# Antibody Fv variants against an Asp23/Gls24 family protein

The target is an Asp23/Gls24 family envelope stress response protein from Mycoplasmatota.

Target sequence: MTIQEIKTIFIDTLSATTGIVKLENPVLDIDIDKVSKDNEEKPLEDYISVTEMNGGYSFVIAVTLLEGVSAKFISSQLFKQLSLVLRKKKIKLINLTIIFKGVTK

Starting Fv, numbered sequentially along each chain: VH: EVQLVESGGGLVQPGGSLKLSCAASGFTVGYFNINWVRQAPGKGLEWVARINAKLRGSDTYYADSVKDRFTISRDDSKNTAYLQMNNLKTEDTAVYYCARGRSPGGNSFSYWGQGTLVTVSS VL: QTVVTQEPSLTVSPGGTVTLTCGSSTGAVTTDNDANWVQQKPGQAPRGLIGSRNTRVSGTPARFSGSLLGGKAALTLSGVQPEDEAEYYCLLRHSGVWVFGGGTKLTVL

Here is the predicted structure of the unmutated complex.
């Protein structure tokens, strides 16, 4: 299974997670300007940092949450869902780091 | 196989309303930015509206010519995008296409439907 | 109001090379404008050719290439075939909205 295929599974899992409103670039956010935000063209897969290690994969993502959603609950649910989906593909989830960039209404 | 199928076009009088559908198959509609593009008879292409992917925040954008009259939306359970057109004018007469980009949340026009004709005439 | 400008028509011989250009009234075209190129033959729906300035859509022949050239987006056809006779539209993104050019009618003679 390619890195690109793994990222597609990740995007599907993120899109199905209630309370996640937006996937953000996890690298230093230098484009805070709303006009610059409208000009960003990178594929969503480029916002998923993936590293192979210790017979499995580790991920770094950044997200915006819906107001009132518990970050702890979302982290637990996303880790559980991603681990389940990847295990069916015989892929071990080593670590999931989630950066919370903000909250929106 | 990626497919986009437009429907809901027809004949309508000025001031009337119509709702177009863009049914997606072979992909999940909410993963992609979806655009509506129209072409008046014998004229060029004109961009109308976009709804961004869920992970882009589902933001909507409109051409000035249709702002406040048209509303783009998406129903993920039906894998379909929509264009609600209100207060239609004769200059809205066109074939309406929906288009999707190459990659999730990307800004391109890689896949197109075959279009649906809207005729606004007295 | 942003205007995107293309040559109205161009003619090229089979096997020849032609470059179509796409300029903006707001200034030089950059990577931030996300230039796209779309082909349309008479009576048919548009077909995507190039996205993200220079990325071929799956199925786009290798003779089509996209670039930035002299402050404009450019579509270059090398080794033009008779079936390349079509109308070619570019479109540029500015402040979240897309603007189509007027289209270039390419005639292959």
């Amino acid at each position: 299974m390619t890195i690109q295929e793994i990222k597609t599974i990740f995007i599907d899992t993120l899109s199905a997670t209630t309370g996640i409103v937006k996937l953000e670039n996890p690298v230093l956010d230098i484009d805070i300007d709303k006009v610059s935000k409208d000009n960003e063209e990178k594929p969503l897969e480029d916002y998923i940092s993936v590293t192979e290690m210790n017979g499995g994969y580790s991920f770094v993502i950044a997200v915006t949450l819906l107001e009132g959603v518990s970050a702890k609950f979302i982290s637990s649910q996303l880790f559980k869902q991603l681990s389940l989906v990847l295990r069916k593909k015989k892929i071990k989830l080593i670590n999931l780091t989630i950066i919370f960039k903000g909250v929106t209404k | 196989e990626v497919q986009l199928v437009e429907s809901g076009g027809g004949l309508v009088q000025p001031g009337g309303s119509l709702k177009l559908s863009c049914a997606a198959s072979g992909f999940t509609v909410g993963y992609f930015n979806i655009n509506w593009v129209r072409q008046a008879p014998g004229k060029g292409l004109e961009w109308v509206a976009r709804i961004n992917a869920k992970l882009r925040g589902s933001d909507t954008y409109y051409a000035d010519s249709v702002k406040d009259r048209f509303t783009i939306s998406r129903d993920d359970s039906k894998n379909t995008a929509y264009l609600q057109m209100n207060n239609l004018k004769t200059e809205d007469t066109a074939v309406y296409y929906c288009a999707r980009g190459r990659s999730p949340g990307g800004n391109s026009f890689s896949y197109w439907g075959q279009g649906t004709l809207v005729t606004v005439s007295s | 109001q942003t205007v995107v400008t293309q040559e109205p028509s161009l003619t090229v011989s089979p096997g020849g090379t032609v470059t179509l250009t796409c300029g903006s009234s707001t200034g030089a075209v950059t990577t931030d404008n996300d230039a796209n190129w779309v082909q349309q033959k008479p009576g048919q729906a548009p077909r995507g050719l190039i996205g993200s300035r220079n990325t071929r859509v799956s199925g786009t022949p290798a003779r089509f290439s996209g670039s930035l050239l002299g402050g404009k987006a450019a579509l270059t056809l090398s080794g033009v075939q008779p079936e390349d006779e079509a109308e070619y539209y570019c479109l540029l993104r500015h402040s979240g909205v897309w603007v189509f050019g007027g289209g270039t009618k390419l005639t292959v003679l």

All structures and binding effects here are computed predictions, not measurements.

## CDR-H2 and the neighbouring loops

The first variant puts histidine in place of H:Leu55, arginine in place of H:Asn107 and tyrosine in place of L:Gly96 (H: and L: mark the heavy and light chains, and target residues have no prefix). Predicted binding is much weaker. In the starting design, H:Leu55 of CDR-H2 nestles among Ile11, Leu14, Ser15, Leu23 and Leu44, H:Asn107 of CDR-H3 hydrogen-bonds to Glu41, and L:Gly96 of CDR-L3 grazes Asp38. A polar ring may suit the leucine's greasy surroundings poorly, but the variant cannot be placed reliably and no single substitution can be blamed.

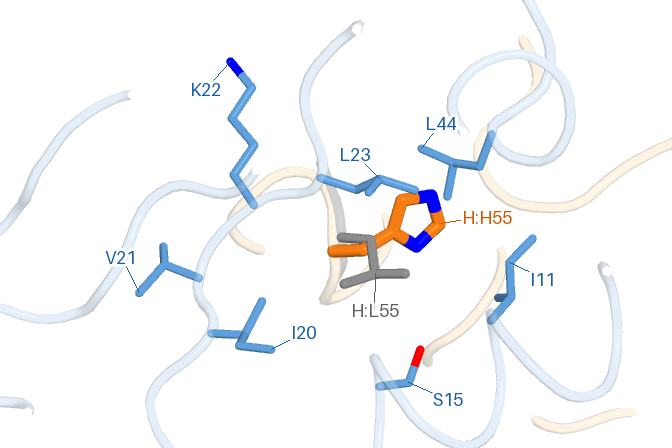
Histidine in place of H:Leu55, overlaid on the earlier pose near Ile11, Leu23 and Leu44, with the old side chain gray, the new one orange and target residues blue. Throughout, dashed lines are the polar contacts of just the one model drawn; only those that persist from model to model count as bonds in the text.

With lysine in place of H:Arg56 in CDR-H2, predicted affinity increases. Arginine hydrogen-bonds to Tyr47 and the Lys42 backbone while resting on Leu44. Lysine keeps the Lys42 and Leu44 contacts, adds a bond to the Glu40 backbone and lies against Tyr47. Its slimmer tip may fit this target loop better, even though H:Lys54 loses its bond to Ser15 and H:Leu55 its packing on Leu23. This variant becomes the running best.

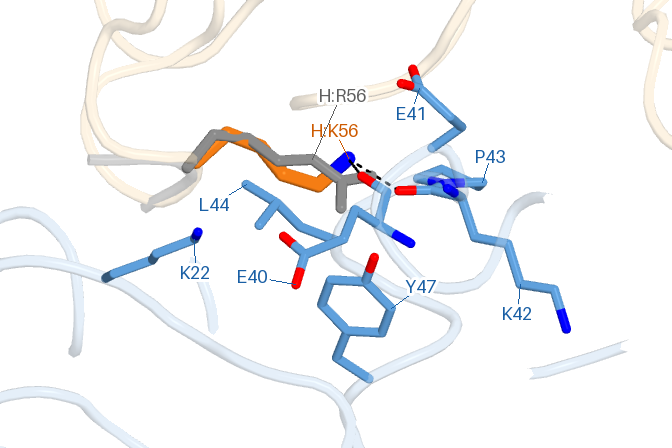
Lysine in place of H:Arg56, with Glu40, Lys42, Leu44 and Tyr47.

Next come phenylalanine in place of H:Lys56 and phenylalanine in place of H:Pro104, and computed binding goes down sharply. In the running best, this CDR-H3 proline touches Ile11 and shares a backbone hydrogen bond with Leu44. Phenylalanine cannot reproduce the lysine's side-chain hydrogen bonds, but without a dependable model of the complex, each ring's share of the loss is unknown.

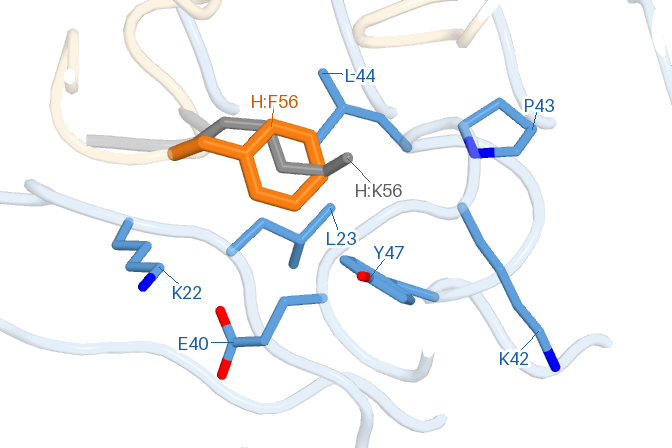
Phenylalanine in place of H:Lys56, overlaid on the earlier pose near Glu40, Lys42, Leu44 and Tyr47.

Isoleucine in place of L:Gly96 is predicted to be tolerated, with no real gain. Like the glycine, it only brushes Glu41, so the added hydrocarbon apparently finds little to cover. H:Lys56 picks up a hydrogen bond to Tyr47, but the substitution is not carried forward.

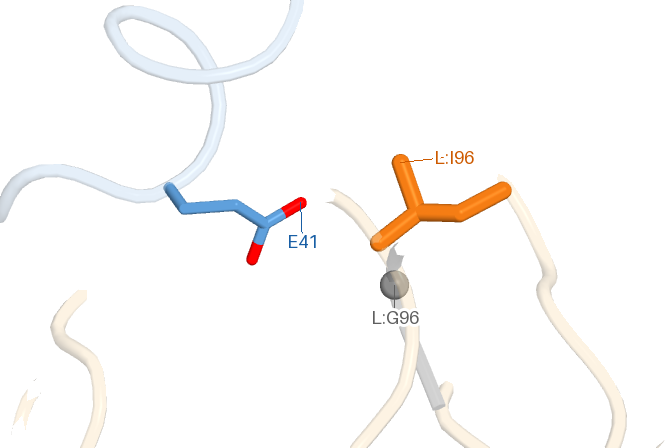
Isoleucine in place of L:Gly96, beside Glu41.

Histidine in place of H:Pro104 leaves predicted affinity about the same. It retains the Ile11 contact and the Leu44 backbone bond, spreads over Thr8, Leu44 and Glu45, and hydrogen-bonds to Asp12 and Glu45. H:Leu55 also reaches Ile20 and Lys22. The contacts do not explain why this richer interface brings no benefit, and the running best keeps its proline.

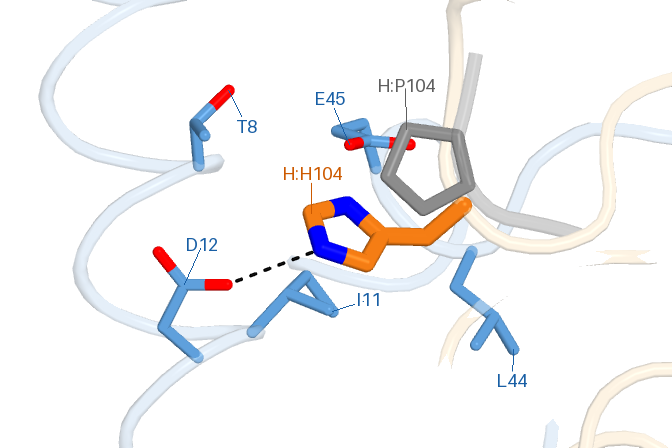
Histidine in place of H:Pro104, with Thr8, Ile11, Asp12, Leu44 and Glu45.

Tyrosine in place of H:Lys56 is predicted to be very damaging. It still bonds to the Lys42 backbone and leans on Leu44, but the Glu40 and Tyr47 contacts disappear. The Fv also shifts, breaking the backbone bond from H:Pro104 to Leu44 and the packing of L:Arg93 on Glu41. A long, rigid ring probably cannot fit where the flexible lysine does.

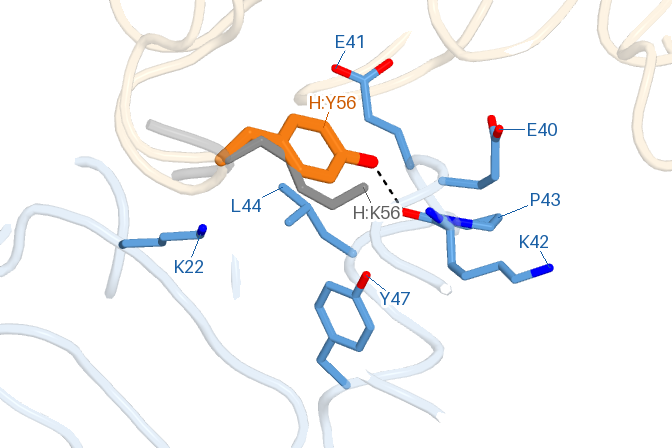
Tyrosine in place of H:Lys56, with Glu40, Lys42, Leu44 and Tyr47.

With arginine in place of L:Gly96, computed binding is essentially unchanged. A glancing contact with Glu41 gives way to a salt bridge with Glu40. Ion pairs at the edge of an interface often barely repay the cost of shedding water and fixing a long side chain, which may apply here. Glycine stays.

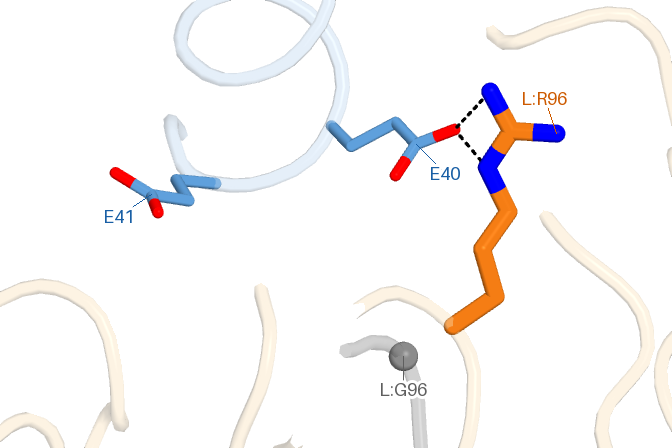
Arginine in place of L:Gly96, with Glu40 and Glu41.

Combining phenylalanine in place of H:Leu55 with tyrosine in place of H:Arg102 is expected to hurt. The phenylalanine preserves the contacts with Leu14, Ser15 and Leu44 and the backbone bond to Leu23, and adds Ile20. In CDR-H3, the arginine's faint contact with Glu45 is replaced by nothing steady. Elsewhere, H:Lys56 bonds to Tyr47 and L:Arg53 meets Pro43, but H:Asp59 comes close to the similarly charged Glu40. Poorer charge matching or crowding by the ring could each be responsible.

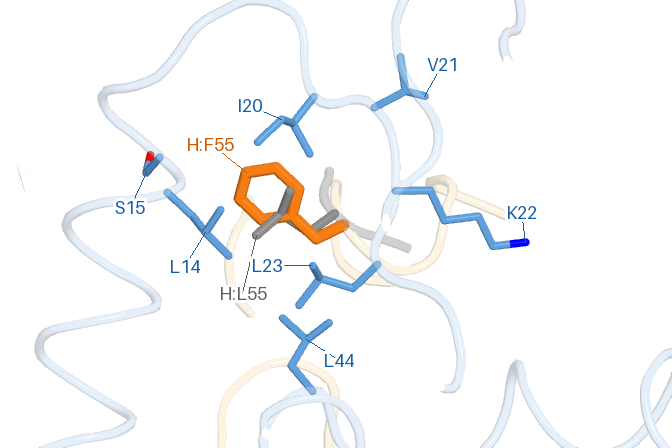
Phenylalanine in place of H:Leu55, with Leu14, Ser15, Ile20, Leu23 and Leu44.

## CDR-H3 and the target stretch from Glu41 to Glu45

This variant has tyrosine in place of H:Gly105, tryptophan in place of H:Gly106 and tyrosine in place of L:Arg93. Predicted affinity decreases steeply. Beforehand, H:Gly105 skims Glu41 through Leu44, H:Gly106 skims Pro43, and L:Arg93 of CDR-L3 forms a salt bridge with Glu41. Afterwards, no trustworthy binding arrangement emerges. The glycines may let CDR-H3 turn where rings have no room, though removing the positive charge could matter too.

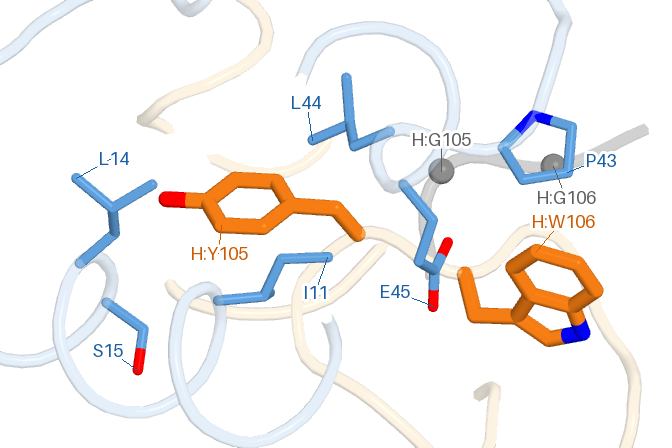
Tyrosine in place of H:Gly105 and tryptophan in place of H:Gly106, with Ile11, Pro43, Leu44 and Glu45.

Predicted binding is weaker with serine in place of H:Pro104. The backbone bond to Leu44 survives, but the packing against Ile11 is lost, and a new salt bridge from H:Arg50 to Glu40 does not compensate. Since proline and histidine both reach Ile11 and fare alike, covering this hydrophobic helix residue seems to matter.

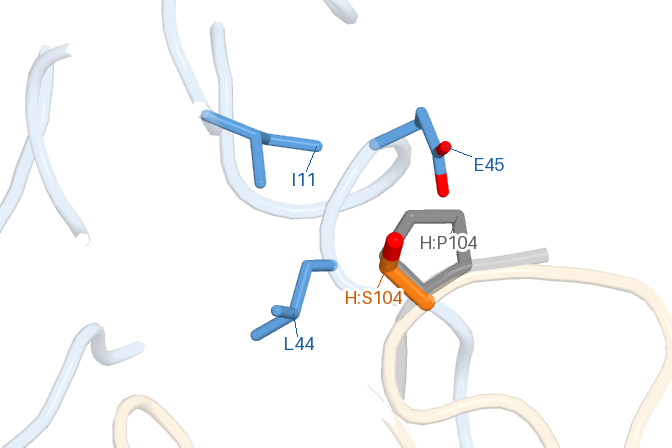
Serine in place of H:Pro104, with Ile11, Leu44 and Glu45.

Asparagine in place of H:Ser103, methionine in place of H:Pro104 and arginine in place of L:Asp32 together leave computed binding level. The asparagine settles on Pro43, which serine hardly reaches. Methionine keeps the Leu44 backbone bond and covers Thr8, Leu44 and Glu45 as well as Ile11. In CDR-L1, arginine removes an acid that sits against Asp38, yet only grazes Asp38 and Asn39, while L:Arg93 gains a bond to the Asp38 backbone. The effects may be small or may cancel, and none of these substitutions is kept.

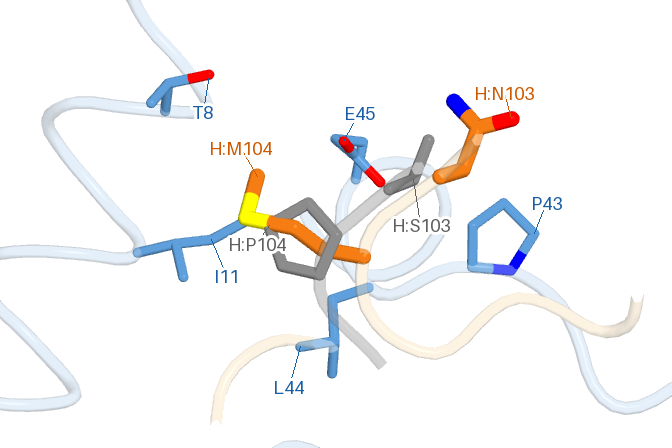
Methionine in place of H:Pro104 and asparagine in place of H:Ser103, with Thr8, Ile11, Pro43, Leu44 and Glu45.

Arginine in place of H:Asn107, now on its own, is predicted to be damaging. Asparagine hydrogen-bonds to both the backbone and the side chain of Glu41. Arginine keeps only the backbone bond and lies along Glu41 and Lys42 without forming a salt bridge. The geometry of the short amide appears to count for more than an opposite charge.

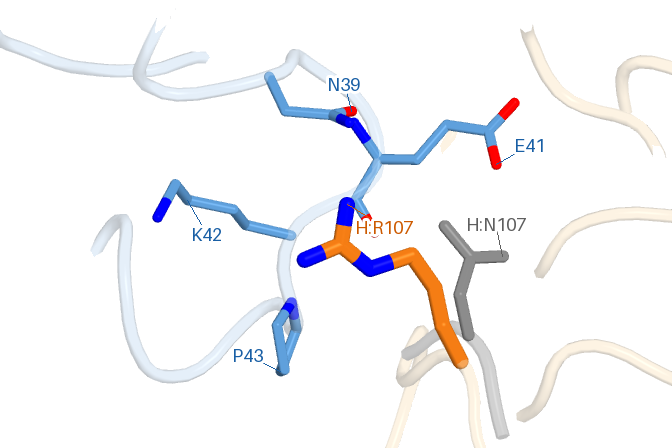
Arginine in place of H:Asn107, with Asn39, Glu41, Lys42 and Pro43.

With tryptophan in place of H:Lys56 and lysine in place of L:Arg93, predicted binding is far weaker. The original residues grip one target loop, H:Lys56 through the Glu40 and Lys42 backbone and L:Arg93 through its salt bridge to Glu41. The variant's placement is too uncertain to read new contacts. An oversized ring at H:56 would agree with the tyrosine result, but the light-chain substitution may contribute.

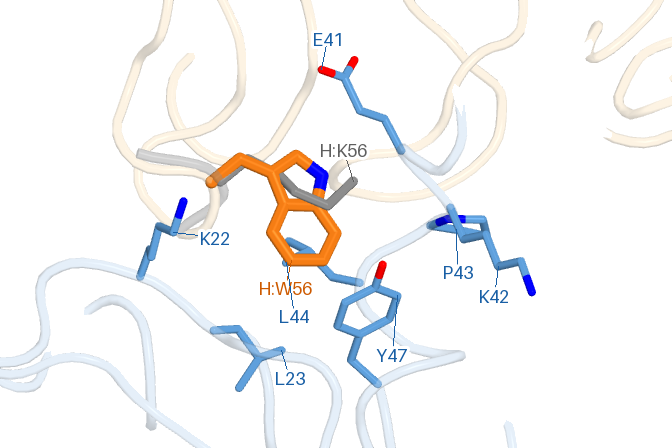
Tryptophan in place of H:Lys56, with Glu41, Lys42, Leu44 and Tyr47.

Glycine in place of H:Ser58 is paired with tyrosine in place of H:Asn107, and computed binding goes down. Neither residue at H:58, in CDR-H2, has a lasting target contact. The tyrosine hydrogen-bonds to Glu41 and covers Glu41 through Pro43, but lacks asparagine's bond to the Glu41 backbone, and H:Lys56 leaves Tyr47. Losing the double hold on Glu41 is again a plausible cause, although glycine could also loosen CDR-H2.

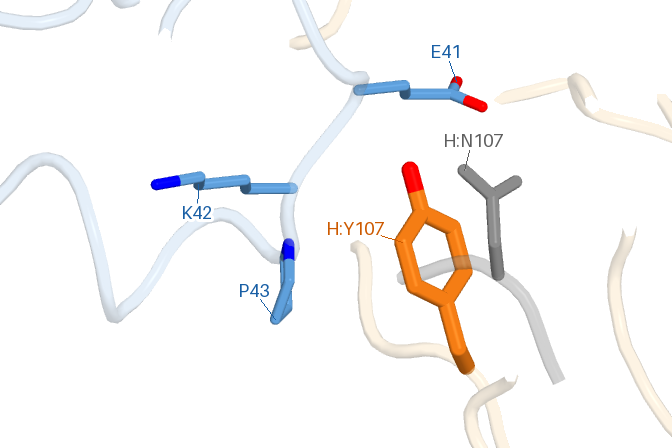
Tyrosine in place of H:Asn107, with Glu41, Lys42 and Pro43.

## The CDR1 loops and the surroundings of the Ile11 helix

Asparagine in place of H:Tyr31, together with serine in place of L:Asp32, is expected to help. In CDR-H1, tyrosine simply rests on Asp12 and Ser15, whereas asparagine hydrogen-bonds to both and touches Ile11. The serine removes the negative charge next to Asp38 and has only a faint contact with Glu41. H:Lys54 also regains its bond to the Ser15 backbone, and H:Pro104 packs against Leu44. Better polar pairing and less repulsion may both contribute, and both substitutions enter the running best.

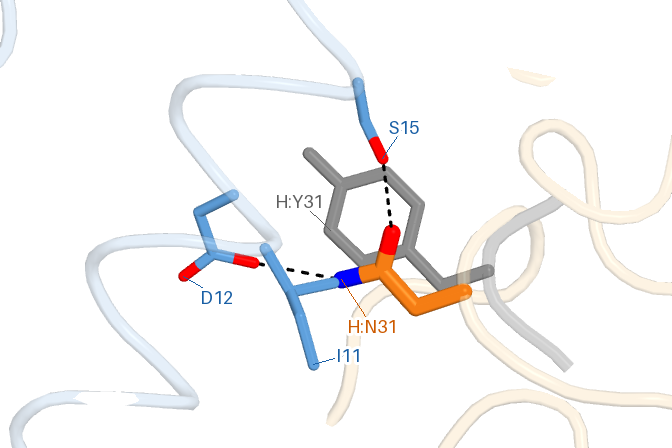
Asparagine in place of H:Tyr31, with Ile11, Asp12 and Ser15.

On that background come histidine in place of H:Lys56, alanine in place of H:Gly57 and histidine in place of H:Pro104. Predicted binding is stronger, and all three are carried forward. H:His56 keeps the Lys42 backbone bond and the Leu44 contact while adding packing on Glu41 and Tyr47, so its smaller ring seems to fit where tyrosine does not. H:Ala57 forms a backbone hydrogen bond with Val21, which glycine only brushes. H:His104 keeps proline's contacts, reaches Thr8, and both packs against and hydrogen-bonds to Glu45. Meanwhile, H:Asn31 loses Ile11 and H:Ser103 loses a bond to Glu45. Histidine at H:104 makes little difference alone in the earlier background, but the credit here cannot be divided.

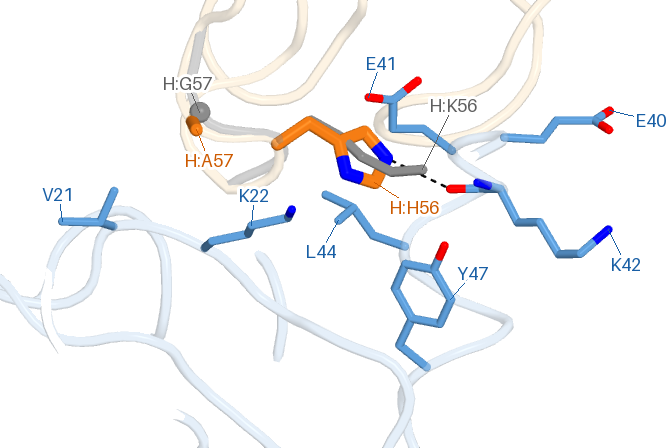
Histidine in place of H:Lys56 and alanine in place of H:Gly57, with Val21, Glu41, Lys42, Leu44 and Tyr47.

## The whole interface

That last variant is the best overall, with a confidently modelled interface and much stronger predicted binding than the start. It carries H:Asn31, H:His56, H:Ala57, H:His104 and L:Ser32.

Final sequence: VH: EVQLVESGGGLVQPGGSLKLSCAASGFTVGNFNINWVRQAPGKGLEWVARINAKLHASDTYYADSVKDRFTISRDDSKNTAYLQMNNLKTEDTAVYYCARGRSHGGNSFSYWGQGTLVTVSS VL: QTVVTQEPSLTVSPGGTVTLTCGSSTGAVTTSNDANWVQQKPGQAPRGLIGSRNTRVSGTPARFSGSLLGGKAALTLSGVQPEDEAEYYCLLRHSGVWVFGGGTKLTVL

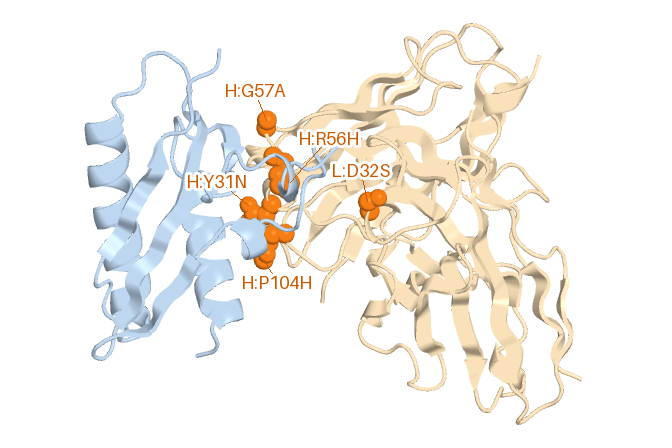
The final complex, with the target pale blue, the binder pale orange and the side chains that differ from the start as orange spheres.

The predictions favor a binder that covers the hydrophobic patch of Ile11, Leu14 and Leu44 while pairing with the nearby backbone: H:55 with Leu23, H:57 with Val21 and H:104 with Leu44. Leucine suits H:55, though its alternatives appear only in combinations. H:104 seems to need a side chain that reaches Ile11, as proline, methionine and histidine do. At H:56, the preference is for a slim or compact hydrogen-bond donor to the Lys42 backbone, such as lysine or, alongside its partner substitutions, histidine.

Around that core, short polar side chains are favored: asparagine at H:107 for Glu41 and, as a pair, asparagine at H:31 for Asp12 and Ser15 with a neutral serine at L:32. Neither isoleucine nor arginine at L:96 adds predicted affinity.

The predictions argue against tyrosine at H:56, serine at H:104 and arginine at H:107. Less directly, the combined variants warn against other large rings at H:56 and bulky aromatics from H:104 through H:107.